Designing a minibinder against a (2Fe-2S)-binding protein

The target is a (2Fe-2S)-binding protein from Myxococcota, possibly just one domain of it.

Target sequence: MPTVTIVSLVPGDGPKTAECRLGDTLFDAGAKVSAGIDTACVGKGTCGLCRVKIVAGAEHLNPFTDEERKHLGNVYHITKVRLACRCKLTGDVTIAVVRKK

Starting binder: GFNFDEFDGEIEFDDEEMRELMKYMKKHVKKQPGKMSREEAERWFKENFKGLLKRQAREMFRELMKMIQ

Backbone model:
Amino acid sequence: MPTVTIVSLVPGDGPKTAECRLGDTLFDAGAKVSAGIDTACVGKGTCGLCRVKIVAGAEHLNPFTDEERKHLGNVYHITKVRLACRCKLTGDVTIAVVRKK
Amino acid sequence: GFNFDEFDGEIEFDDEEMRELMKYMKKHVKKQPGKMSREEAERWFKENFKGLLKRQAREMFRELMKMIQ
């Protein structure tokens, strides 16, 4: 079972861990543990608000998608920012988020 | 002036990441066969860096404008 570790970019917040199934998205993982990943489209991938930074385990995610390129541009190989709703799990991943209250 | 409203990122990048973004940008400018126009540079910048925090995008853009002078 893929485990997603979710760390906060806001100091003082502790990490959360979500146990997921193969093919779950990073958005699904965040929802399981109330990680506060932003959205206006509820995971449909059209709003570009579900931004997370991939800290580890990028090889356990599908390649960068055209929808992500539309919202994030062409520098993700440097920034490691992806859209959580477009990232499907094949193994363990660690991400960093800016939590929304 | 150039409009930064589309740069709506919330993730601040550290000095190493910013340095790598600067290198990426310098490499692009260096590859151009001639001098990039301001319009070309603005279009390219918007398409490539739209995920940045507004403050960091302004910093990057200022450096791009220096490179194409």
């Amino acid at each position: 079972m893929p485990t997603v570790t979710i760390v906060s970019l806001v100091p003082g917040d502790g990490p959360k861990t979500a146990e997921c199934r193969l093919g779950d998205t990073l958005f699904d993982a965040g929802a399981k543990v109330s990680a506060g990943i932003d959205t206006a489209c509820v995971g449909k991938g059209t709003c570009g608000l579900c931004r997370v930074k991939i800290v580890a385990g990028a090889e356990h995610l599908n390649p960068f998608t055209d929808e992500e390129r539309k919202h994030l541009g062409n520098v993700y190989h440097i920034t490691k920012v992806r859209l959580a709703c477009r990232c499907k799990l094949t193994g363990d991943v660690t991400i960093a988020v800016v939590r929304k209250k | 002036g150039f409009n930064f409203d589309e740069f709506d990122g919330e993730i601040e990048f550290d000095d190493e990441e910013m340095r790598e973004l600067m290198k990426y940008m310098k490499k692009h400018v260096k590859k151009q066969p001639g001098k990039m126009s301001r319009e070309e540079a603005e279009r390219w910048f918007k398409e490539n860096f739209k995920g940045l925090l507004k403050r960091q995008a302004r910093e990057m853009f200022r450096e791009l404008m220096k490179m194409i002078q």

Every structure and effect described here is computed rather than measured.

Q: Should N48E bind the target worse than the starting design, our first template?

A: No, it is predicted to bind better. Position 48, in the binder's second helix, already makes a backbone hydrogen bond to target N74. The longer glutamate keeps it and adds another hydrogen bond and packing against N74, which may explain the gain. This mutant becomes the template.

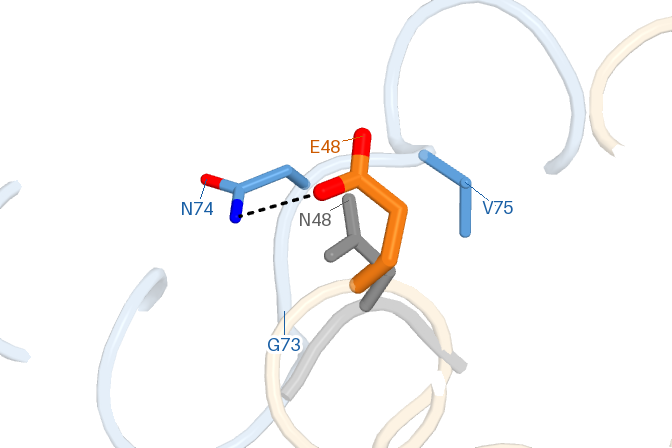
N48E beside target G73, N74 and V75, with the old side chain gray, the new one orange and target residues blue. The close-ups each come from a single predicted structure, whose polar contacts are dashed; the text follows the consensus of the predictions, so the two can differ.

Q: Is G51V/L53P a predicted improvement over the template?

A: Yes, a large one. Binder G51, in a loop, only grazes the target, whereas valine packs against target L72 and V81, plausibly covering a hydrophobic patch. Position 53 has no lasting contact either way, but proline could stiffen the loop, so neither change earns sole credit. Both carry forward.

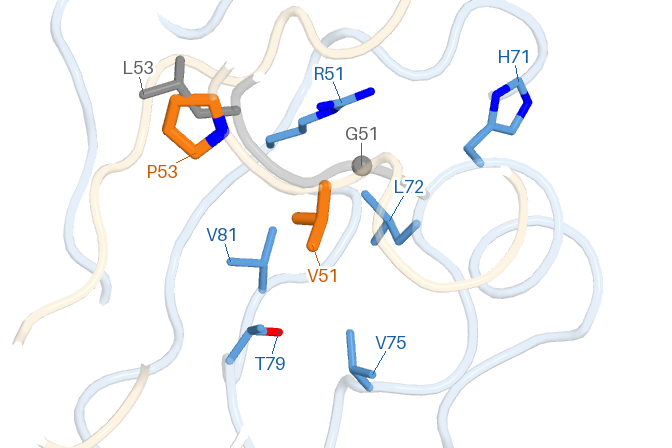
G51V/L53P with target R51, H71, L72, V75, T79 and V81.

Q: What is the modelled effect of F13Y/Y24W on binding?

A: Negative. Loop residue 13 still meets target T79 and V81, and tryptophan in the first helix adds target N74 to its contacts with V75, H77 and I78. However, binder I11 loses target R51, V52 and V81, suggesting that the larger rings disturb nearby packing. The template stays.

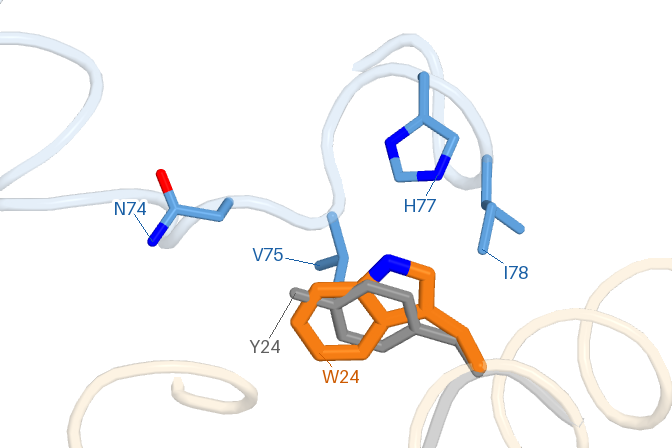
Y24W with target N74, V75, H77 and I78.

Q: Does E20K/L21N show enhanced predicted affinity?

A: No, it is greatly diminished. Both positions lie in the first helix, and residue 20 touches target I78 whichever charge it carries. Binder L21 packs against target V75, I78 and T79, while asparagine keeps only I78. A polar group on this largely nonpolar surface is the likelier cause, and the pair is dropped.

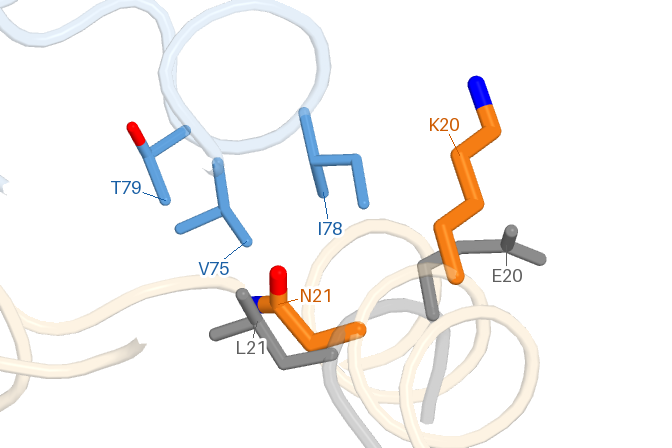
E20K/L21N with target V75, I78 and T79.

Q: How does E48N affect computed binding strength?

A: It is essentially unaffected. Restoring asparagine gives up the hydrogen bond and packing with target N74, leaving only glancing contacts. The earlier benefit of glutamate may matter less with V51 and P53 in the binder. The template keeps E48.

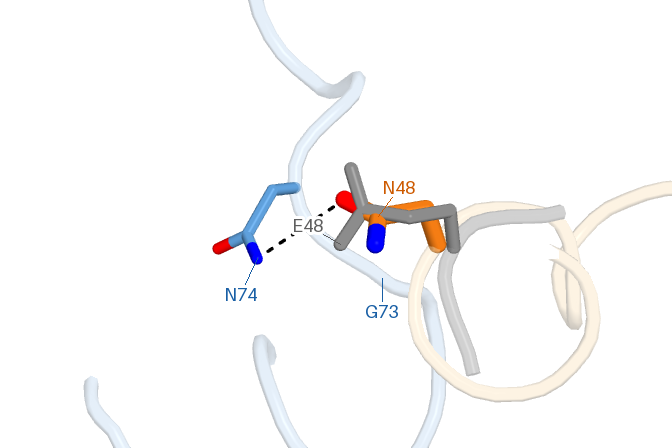
E48N with target G73 and N74.

Q: If the binder carried I11F/E48L, would its predicted binding get stronger?

A: No, it would weaken. Loop residue I11 sits against target L9, R51, V52 and V81, and phenylalanine also reaches K53, A96, V97 and V98. Leucine at 48 trades hydrogen bonding to target N74 for packing on N74 and V75. The ring may fit poorly despite its reach, or leucine may be ill suited to a polar neighbor. Neither is kept.

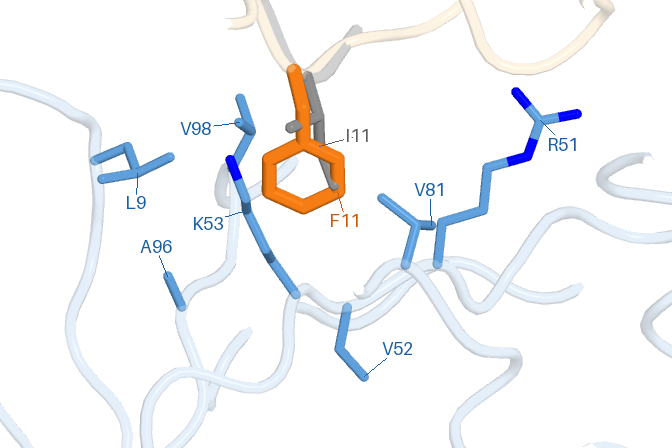
I11F with target L9, R51, V52, K53, V81, A96 and V98.

Q: Should we expect I11L/F13L to bind worse than the template?

A: Yes, worse. Leucine at 11 loses target L9, leucine at 13 loses target V81, and binder L21 slips off target T79. Both replacements are hydrophobic, so shape appears to matter as well as chemistry. The binder keeps I11 and F13.

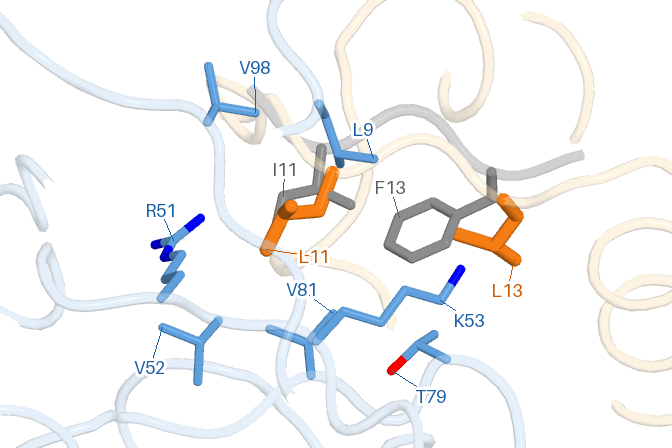
I11L/F13L with target L9, R51, V52, K53, T79, V81 and V98.

Q: Is D8E an improvement in the prediction?

A: No, it is on par. Binder D8, in a loop, forms a salt bridge with target R51, while glutamate finds no consistent partner. That bridge therefore seems to contribute little. The template is unchanged.

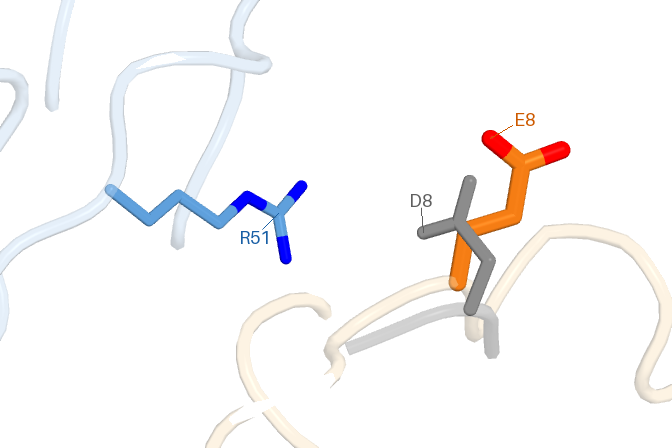
D8E with target R51.

Q: What does K50Q/V51A do to predicted binding?

A: The effect is strongly negative. Glutamine preserves the lysine's hydrogen bond to the backbone of target K70 and its packing on H71. Alanine, though, is too short to keep the valine's packing on target L72 and V81, and binder I11 also loses V81. This points toward V51A without isolating it, and both changes are discarded.

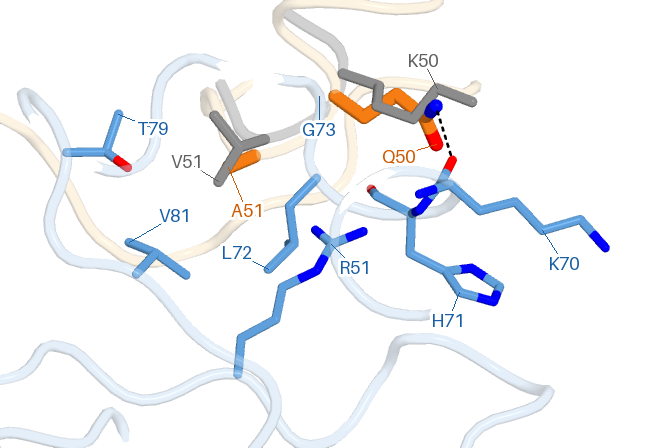
K50Q/V51A with target R51, K70, H71, L72, G73, T79 and V81.

Q: Is the modelled affinity of F13N/L21M enhanced?

A: No, it is diminished. Methionine retains the leucine's contacts with target V75, I78 and T79. Small, polar asparagine merely brushes T79, where the F13 ring covers both T79 and V81. Losing that cover is a plausible cause, and the template stands.

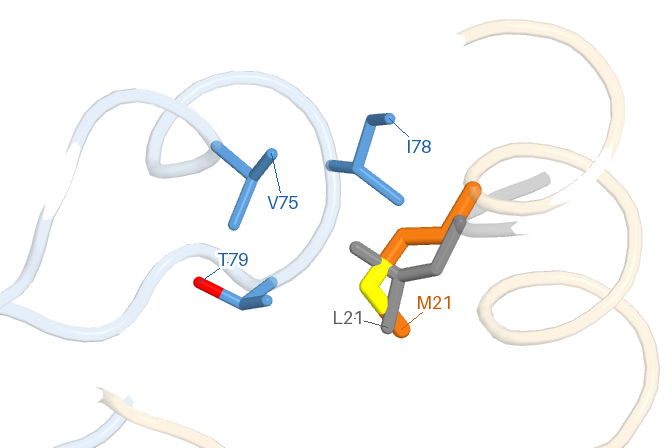
L21M with target V75, I78 and T79.

Q: What impact is L21M/F49Q expected to have on binding strength?

A: It decreases sharply. Glutamine at loop position 49 still touches target V75 but offers a polar amide in place of an aromatic ring. This time M21 loses V75, and binder I11 loses target R51 and V81. New backbone hydrogen bonds from binder residues 48 and 50 apparently cannot make up for the poorer packing. The mutant is set aside.

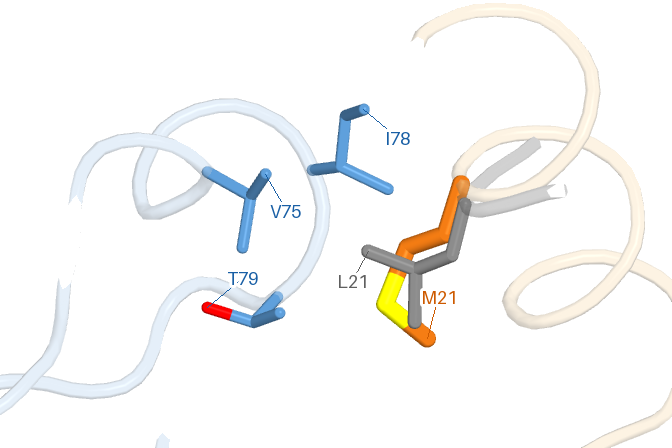
L21M with target V75, I78 and T79.

Q: Would D8P/E47S strengthen binding in the model?

A: Yes, it would get stronger. Proline gives up the salt bridge to target R51, and residue 47, in the second helix, hardly meets target G73 before or after. Binder K50 gains a backbone hydrogen bond to target R51 and loses its bond to K70. These contacts do not clearly explain the gain, though proline may steady its loop. This mutant is the new template.

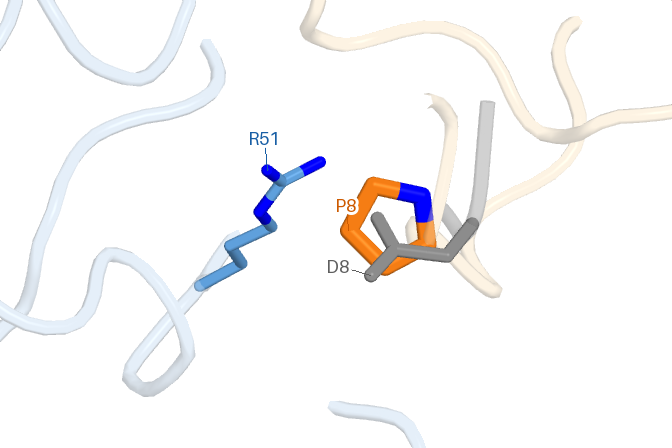
D8P with target R51.

Q: Is E10Q/E48N predicted to bind worse than the template?

A: No, about the same. Loop residue 10 exchanges a salt bridge with target K100 for packing on V98. Asparagine at 48 keeps both hydrogen bonds to target N74 but loses the packing. Neither acidic group looks essential, though the template retains both.

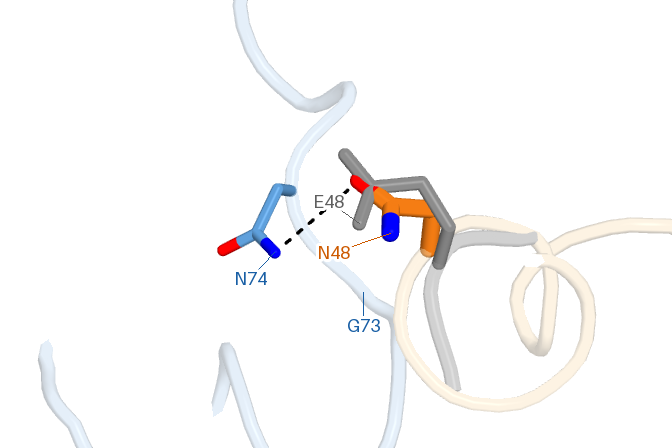
E48N with target G73 and N74.

Q: Does S47E/K50A improve on the template's computed binding?

A: No, it is level. Residue 47 remains marginal beside target G73. Alanine at 50 loses packing on target H71 and a backbone bond with L72, but still packs on L72 and bonds through its backbone to target R51. Since restoring E47 costs nothing evident here, D8P may account for the earlier gain. The template stays.

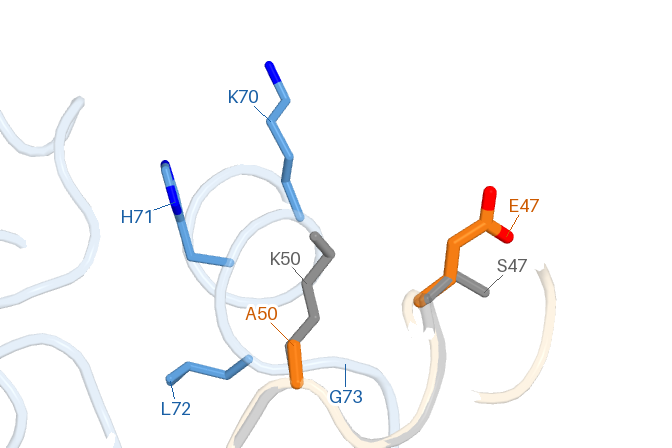
S47E/K50A with target K70, H71, L72 and G73.

Q: What is the predicted effect of E17L/F49I?

A: Strongly negative. In the first helix, leucine replaces the salt bridge from E17 to target K53 with packing on I78 and T79, while binder E20 loses I78. Isoleucine at 49 no longer packs on target V75. Losing either the charge pair or the ring could be responsible, and neither change is adopted.

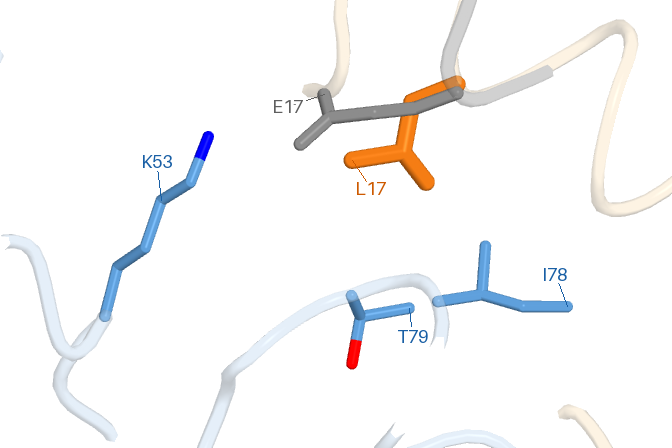
E17L with target K53, I78 and T79.

Q: Does K50A alone enhance predicted affinity?

A: No, it is comparable. Alanine again keeps the backbone bond to target R51 and the packing on L72, while losing H71 and the backbone bond with L72. Binder Y24 also loses target I78. The lysine side chain seems dispensable, which strengthens the suspicion that V51A harmed the K50Q/V51A mutant. The template keeps K50.

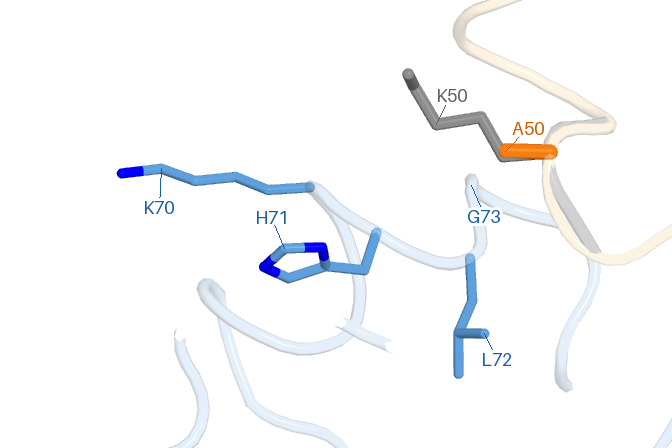
K50A with target K70, H71, L72 and G73.

The best design overall carries D8P/E47S/N48E/G51V/L53P. It is predicted to bind far better than the start, with a confidently modelled interface.

Final binder: GFNFDEFPGEIEFDDEEMRELMKYMKKHVKKQPGKMSREEAERWFKSEFKVLPKRQAREMFRELMKMIQ

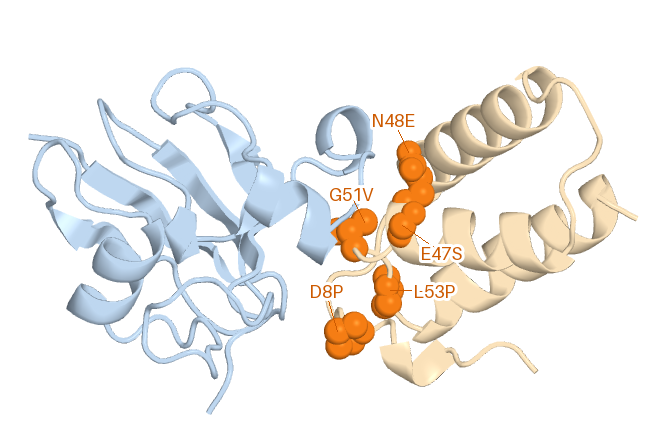
The whole final complex, with the target pale blue, the binder pale orange and side chains that differ from the start as orange spheres.

The predictions favor close hydrophobic packing on this target. Binder I11 meets target L9, R51, V52 and V81, with the F13 ring beside it on T79 and V81. Binder L21, Y24 and F49 converge on target V75, with L21 and Y24 also covering I78. Binder V51 lies against target L72, T79 and V81. The evidence for these positions comes from paired changes, so their individual shares are uncertain.

Among polar contacts, the predictions favor keeping binder E17 opposite target K53 and a hydrogen-bonding side chain at 48 beside target N74. Binder positions 8, 10, 47 and 50 appear more tolerant, and prolines at 8 and 53 each belong to a beneficial pair. The changes to avoid are those found in the weaker mutants: polar residues at 13, 21 or 49, a smaller residue at 51, loss of the charge at 17, leucine at 48, and differently shaped hydrophobic or aromatic side chains at 11, 13, 24 or 49.